Biochemist: The target is peptide methionine sulfoxide reductase MsrA from Paracoccus.

Target sequence: MTNHAIFDRPMDAPLPQGYDQAVFGMGCYRAPERLFWKQNGVWLTQVGFAGGQTENPTPDQVGSGQTGHAQVVRVVFDSSLISYDHLLQLFWEHHDPTQGERQGDDVGSQYRSLIMVFSNSQRTVAEASKVDYGNRLAVAGFGAITTQIISAAPFWPAPDADQQYLEKNPDADCSLQGTGVEASIPNPDPN

Starting minibinder sequence: MTEKRRRIEASVRRQQRLLAEGRPREAADEAERLLERVLADPDLASDDRLWAMFAVLSTMRAASQ

Predicted structure:
């Protein structure tokens, strides 16, 4: 692996003390990586594959739709600067999580919405946010959320050429399409 | 008010009390237990489930500060 094109850190840098990681599938991983590297508090981003059974998958194998892997972005972040809840807000708002095994025009299980969690705390926030956002989507006329929430599993890095693709290819045109529905969380009032 | 709703409200009040007492880890633990109970109950009314999840998210956010 080389250094990250934005942060100038080794792509295999170990997780710093006090930092956390998140893994999200939101369709093709090119634009989601850019979304996250632009956030203050994000320390490293890496695109790859997760959630399937095939070990050491190649991009072509994942592209076949037969490995069970999703395209994902791994986000290493300083939890004192940006919260996991804020990363989830970005996740929910920047793709359509109701589309099953596709995202927009990209059809296949590799493009499914996915959250991989690394702690009970992350699972709790992810699961609760899924219920909350699902209700907001239903009120706005969308279908049920199809996002898969999974426990930590191997993350398989994509080749270097895929890392920071939109930085390395400035003429590429790629954008994220959300639902237009906010993922904000109100305070509870039991009285 | 149903017995299920009353139990959820009691859990949320415990979470709020623990936060106010400067015990955020214990508040988060209570919120995690509430989440598990709610997700495991297919018969819980939709409004009660939604309200509980709002409360869980609020506690987890407060506990992480």
């Amino acid at each position: 692996m080389t250094n990250h094109a934005i942060f100038d850190r080794p792509m295999d840098a170990p997780l710093p003390q006090g930092y956390d990681q998140a893994v999200f599938g939101m369709g093709c991983y090119r634009a989601p990586e850019r979304l996250f590297w632009k956030q203050n508090g994000v320390w490293l981003t890496q695109v790859g594959f997760a959630g399937g059974q095939t070990e050491n998958p190649t991009p072509d194998q994942v592209g076949s739709g037969q490995t069970g892997h999703a395209q994902v972005v791994r986000v290493v972040f300083d939890s004192s600067l940006i919260s996991y809840d804020h990363l989830l807000q970005l996740f929910w708002e920047h793709h359509d999580p109701t589309q099953g095994e596709r995202q927009g025009d990209d059809v296949g299980s590799q493009y499914r919405s996915l959250i991989m969690v690394f702690s009970n705390s992350q699972r709790t926030v992810a699961e609760a946010s899924k219920v909350d956002y699902g209700n907001r989507l239903a009120v706005a006329g969308f279908g049920a959320i199809t996002t898969q929430i999974i426990s930590a599993a191997p993350f398989w890095p994509a080749p270097d050429a895929d890392q920071q693709y939109l930085e390395k290819n400035p003429d590429a045109d790629c954008s994220l399409q959300g639902t237009g529905v906010e993922a904000s969380i109100p305070n509870p009032d039991p009285n | 008010m149903t017995e299920k709703r009353r139990r959820i409200e009691a859990s949320v009040r415990r979470q709020q009390r623990l936060l106010a007492e400067g015990r955020p880890r214990e508040a988060a633990d209570e919120a995690e237990r509430l989440l598990e109970r709610v997700l495991a109950d297919p018969d819980l009314a939709s409004d009660d489930r939604l309200w509980a999840m709002f409360a869980v998210l609020s506690t987890m956010r407060a506990a992480s500060q």

Structural biologist: All structures and binding effects here are computed predictions, not measurements.

Biochemist: Is predicted binding worse or better with the binder edit R61K?

Structural biologist: Far worse. R61, on binder helix 3, forms a salt bridge with target D85 and rests against target I185. With lysine, the binder has no reliable placement. The charge is kept, so arginine's longer reach or broad guanidinium group probably matters.

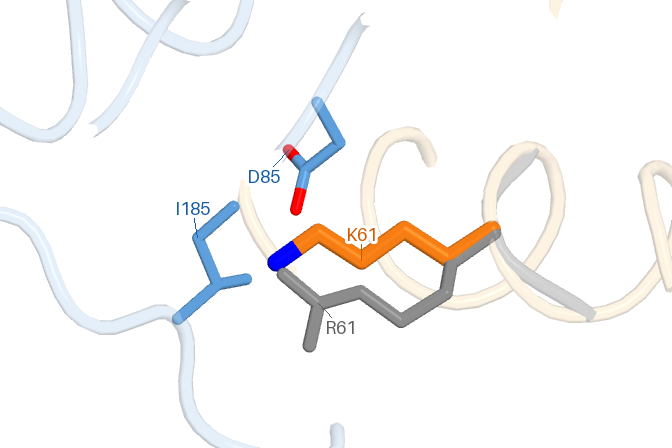
R61K overlaid on the earlier pose, with the old side chain gray, the new one orange, and target D85 and I185 blue. In every panel, a dashed line is a polar contact in that particular model; only those that persist from model to model count as bonds in the text.

Biochemist: Is W51F expected to bind worse than the starting design?

Structural biologist: No, better, and it becomes the current lead. Either ring on helix 3 lies against target P190, while binder R49 gains contact with target V131. The smaller ring may let the helix settle more comfortably.

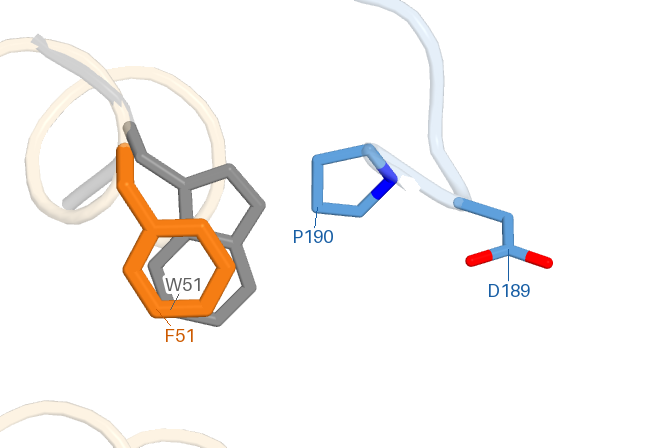
W51F beside target D189 and P190.

Biochemist: Give a verdict on adding L35Y: tighter, looser or the same predicted binding?

Structural biologist: Much looser. L35, on binder helix 2, sits against target T124, E127 and A128. Tyrosine leaves no convincing complex, perhaps because its ring is too bulky so near the target helix.

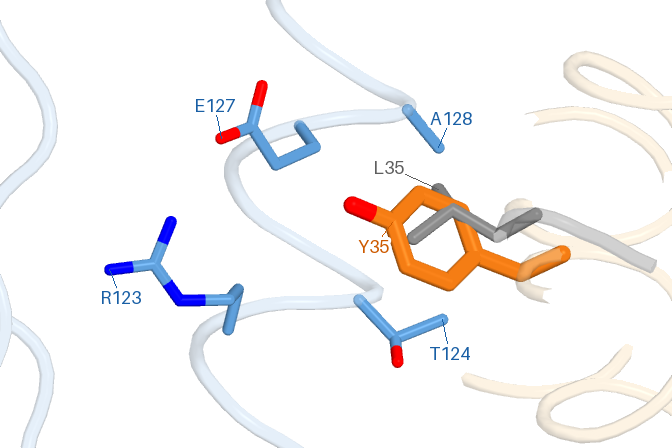
L35Y with target R123, T124, E127 and A128.

Biochemist: Is modelled binding diminished with L39V?

Structural biologist: Yes, sharply. L39, also on binder helix 2, leans on target E127, and with valine the binding arrangement becomes uncertain. Valine is shorter and less suited to helices, and either could contribute.

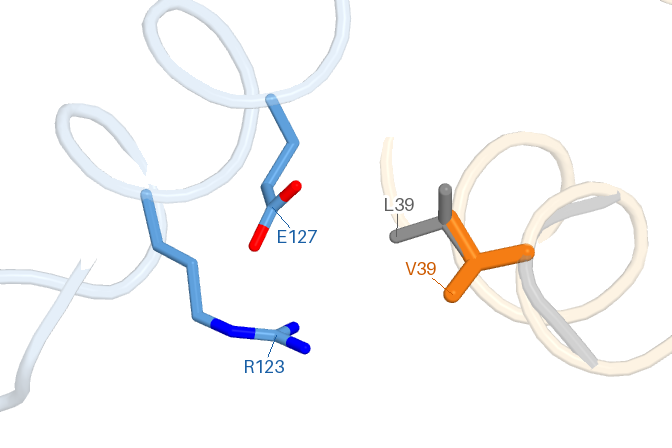
L39V overlaid on the earlier pose, near target R123 and E127.

Biochemist: Does R61E make predicted binding worse or better?

Structural biologist: Far worse. The arginine that pairs with target D85 and touches I185 is gone, and no dependable pose emerges. Glutamate would probably repel D85, though lysine's result suggests that losing arginine is costly in itself.

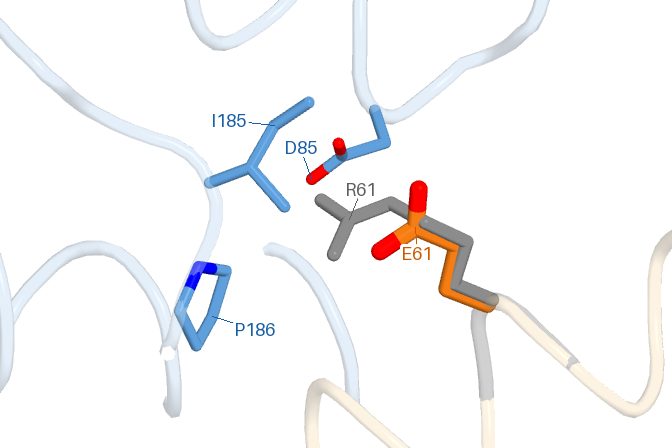
R61E overlaid on the earlier pose, with target D85, I185 and P186.

Biochemist: Is L35S predicted to bind worse than the current lead?

Structural biologist: No, far better, so the current lead is now L35S/W51F. Serine gives up leucine's packing against target T124, E127 and A128, and only grazes T124. Elsewhere, binder E32 gains a hydrogen bond to target S121, binder M53 reaches target E127, and binder R61 packs against target D85, although binder E36 loses its salt bridge to target R123. Taken with tyrosine's result, this suggests that a small residue here lets the surrounding interface seat better.

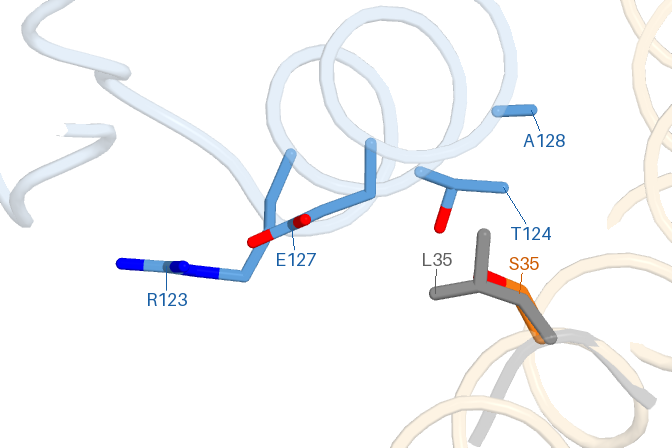
L35S with target R123, T124, E127 and A128.

Biochemist: What is the computed verdict on M60A: tighter, looser or the same?

Structural biologist: Much looser. M60, on binder helix 3, lies across target S121, T124 and V125. Alanine makes no lasting contact, and the binder adopts a different pose. A methyl group seems too short to anchor this end of the helix.

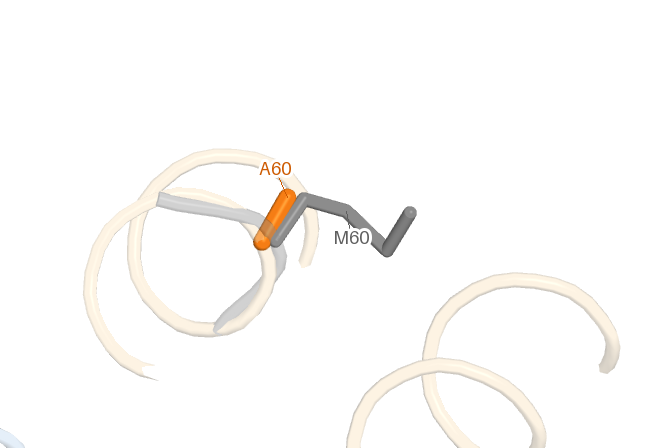
M60A, with the old binder overlaid on the new pose.

Biochemist: Is predicted binding diminished with M60L?

Structural biologist: Yes, greatly. Leucine keeps target T124 but loses S121 and V125. Binder E32 also loses its hydrogen bond to target S121, and binder V56 and L57 lose contact with target A128 and S129, respectively. Hydrophobicity alone apparently cannot replace methionine's long, unbranched shape.

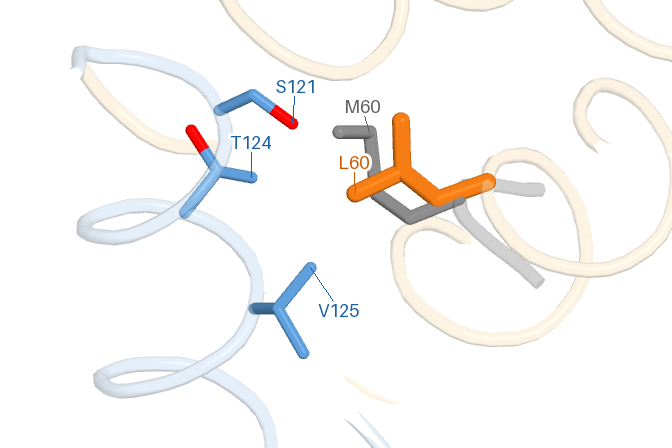
M60L with target S121, T124 and V125.

Biochemist: Is binding expected to be worse or better with F54R?

Structural biologist: Better, making L35S/W51F/F54R the current lead. Before this edit, F54 on binder helix 3 only brushes target D132. Arginine packs against target D132 and I185 and forms a salt bridge with D132. That pairing plausibly outweighs the like charge of target R136 nearby.

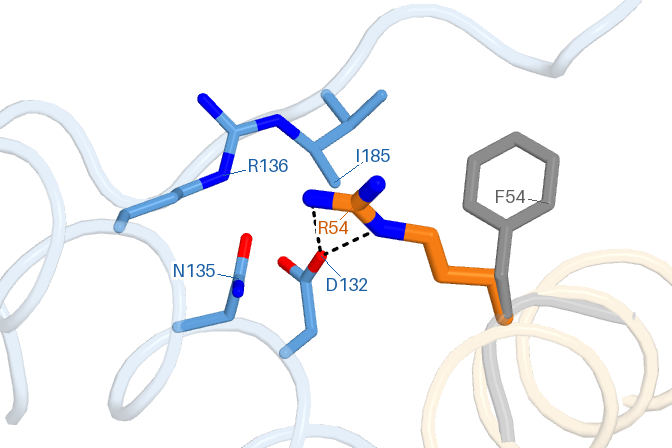
F54R with target D132, N135, R136 and I185.

Biochemist: Is M53Y modelled as a worse binder than the current lead?

Structural biologist: Yes, far worse. M53, on binder helix 3, fits against target E127, A128 and V131, whereas tyrosine yields no trustworthy placement. A rigid ring may not fit where a flexible chain does.

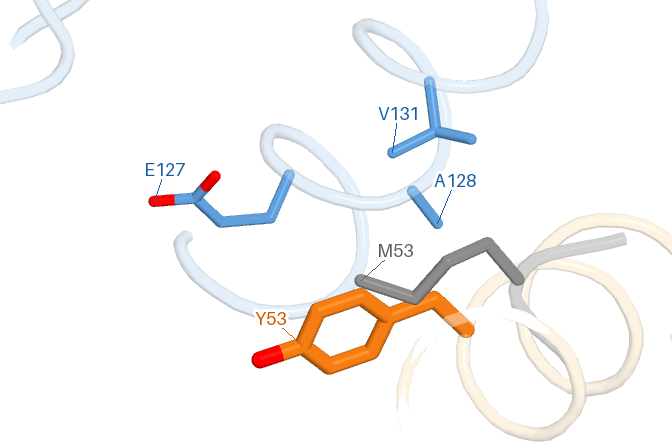
M53Y with target E127, A128 and V131.

Biochemist: Your verdict on L39H: is predicted binding tighter, looser or the same?

Structural biologist: Looser. Leucine's packing against target E127 dwindles to a glancing touch. The more polar histidine may be a poorer partner for the carbon portion of that glutamate.

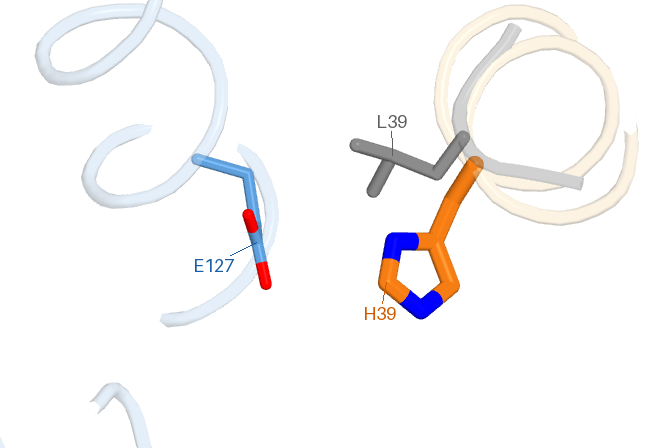
L39H beside target E127.

Biochemist: Is computed binding diminished in the L39Y variant?

Structural biologist: Yes, diminished. Tyrosine rests against target E127 as leucine does, so the contacts don't explain the loss.

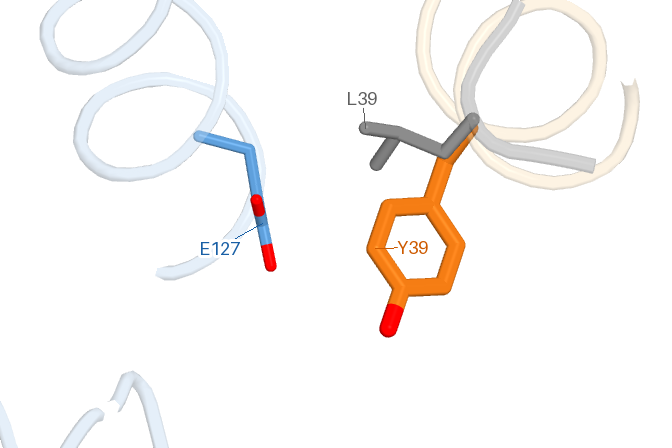
L39Y beside target E127.

Biochemist: Is modelled binding worse or better with S58W?

Structural biologist: Neither; it is about the same, and serine stays. In the current lead, S58 on helix 3 has no persistent contact with the target, and tryptophan makes none either. The extra bulk seems to go unused.

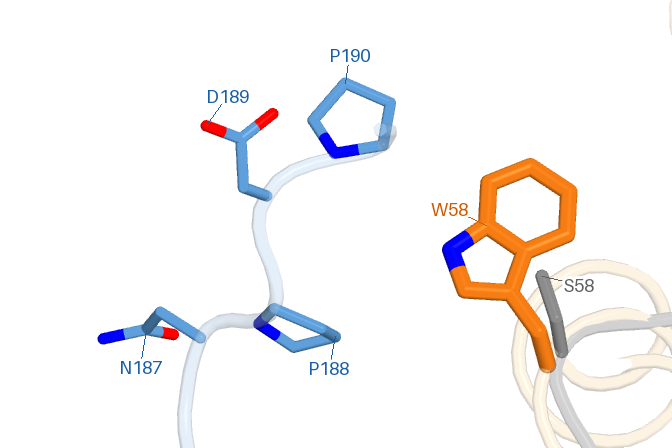
S58W with target N187, P188, D189 and P190.

Biochemist: Is S58N expected to bind worse than the current lead?

Structural biologist: No, they're comparable, so serine is again retained. Asparagine skims target loop residues N187 and P188, apparently too lightly to matter.

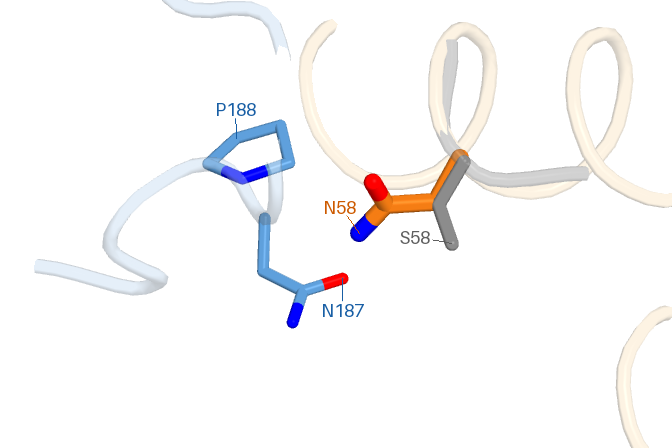
S58N with target N187 and P188.

Biochemist: Tighter, looser or the same: what is the prediction for L57K?

Structural biologist: Much looser. L57, on binder helix 3, nestles among target V125, A128, S129 and D132. With lysine, no well-defined complex forms. Burying a charge there probably costs more than any pairing with D132 could repay.

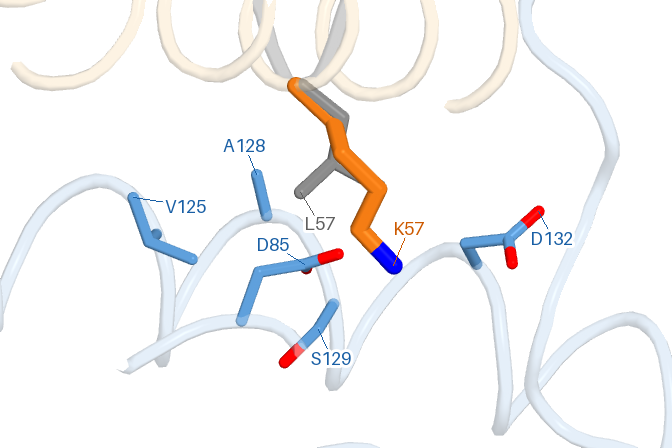
L57K overlaid on the earlier pose, with target D85, V125, A128, S129 and D132.

Biochemist: Does R54Y diminish predicted binding?

Structural biologist: Yes. Tyrosine loses arginine's salt bridge to target D132 and its contact with target I185, and only just reaches D132. Phenylalanine behaves similarly, which supports the inference that this site prefers a long, positive side chain to an aromatic one.

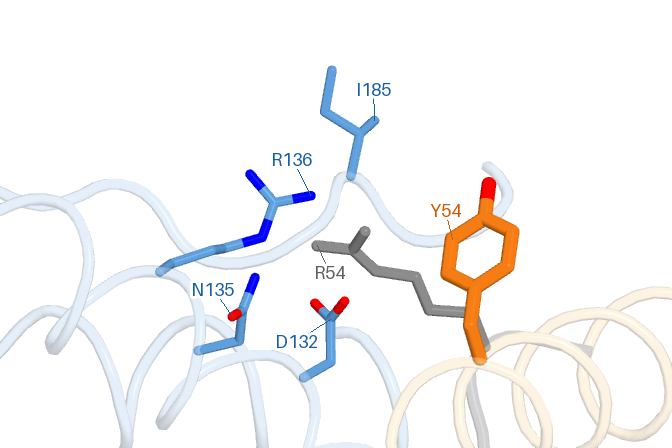
R54Y with target D132, N135, R136 and I185.

Biochemist: Is computed binding worse or better with M60W?

Structural biologist: Far worse. Methionine's fit across target S121, T124 and V125 gives way to an uncertain pose. Alanine, leucine and tryptophan all fall well short, suggesting that the site needs reach and flexibility without bulk.

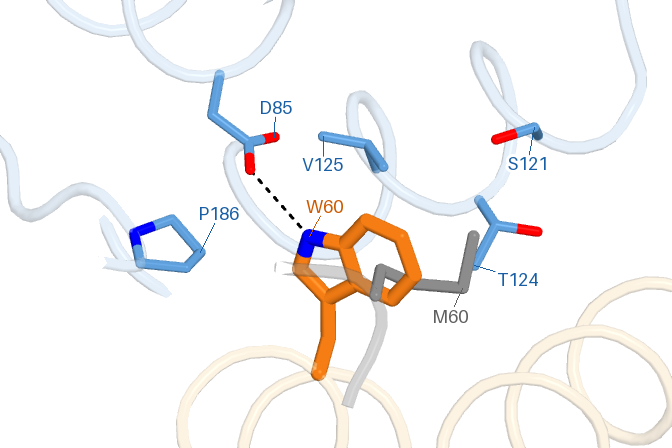
M60W with target D85, S121, T124, V125 and P186.

Biochemist: In the L57N trial, is predicted binding worse than the current lead's?

Structural biologist: Yes, far worse. Without leucine against target V125, A128, S129 and D132, the binder cannot be placed reliably. Asparagine is polar but neutral, so together with lysine it points to a need for nonpolar packing here.

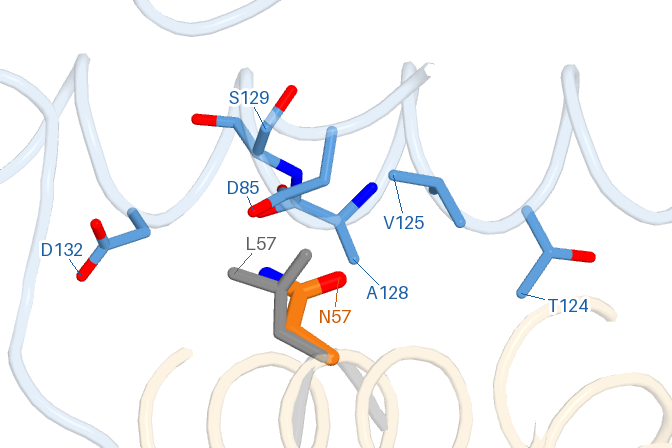
L57N overlaid on the earlier pose, with target residues including V125, A128, S129 and D132.

Biochemist: Which design comes out best overall?

Structural biologist: L35S/W51F/F54R, which has a confidently modelled interface and is predicted to bind far better than the start.

Final sequence: MTEKRRRIEASVRRQQRLLAEGRPREAADEAERLSERVLADPDLASDDRLFAMRAVLSTMRAASQ

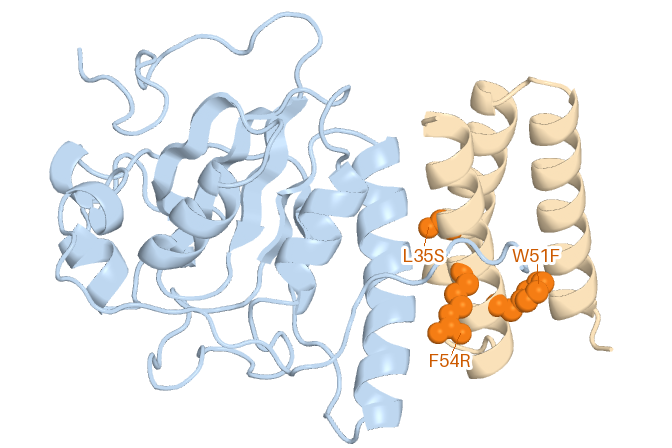
The whole final complex, with the target pale blue, the binder pale orange, and side chains that differ from the start as orange spheres.

Biochemist: What does this target want from a binder?

Structural biologist: The predictions favor a nonpolar strip laid along the target helix that runs through T124, A128 and V131. Binder M53, L57 and M60 supply it, with flexible methionines on either side of a leucine. Arginines flank the strip, binder R54 pairing with target D132 and binder R61 with target D85.

On binder helix 2, they favor a small serine at 35 and leucine at 39, with E32 hydrogen bonding to target S121. Phenylalanine is preferred to tryptophan at binder position 51, while 58 tolerates both replacements tried.

In the binder, the predictions argue against tyrosine at 35 or 53, aromatic rings at 54, and polar or charged residues at 57. Even conservative edits deserve caution, since L39V, M60L and R61K each keep the general chemistry yet sharply weaken predicted binding.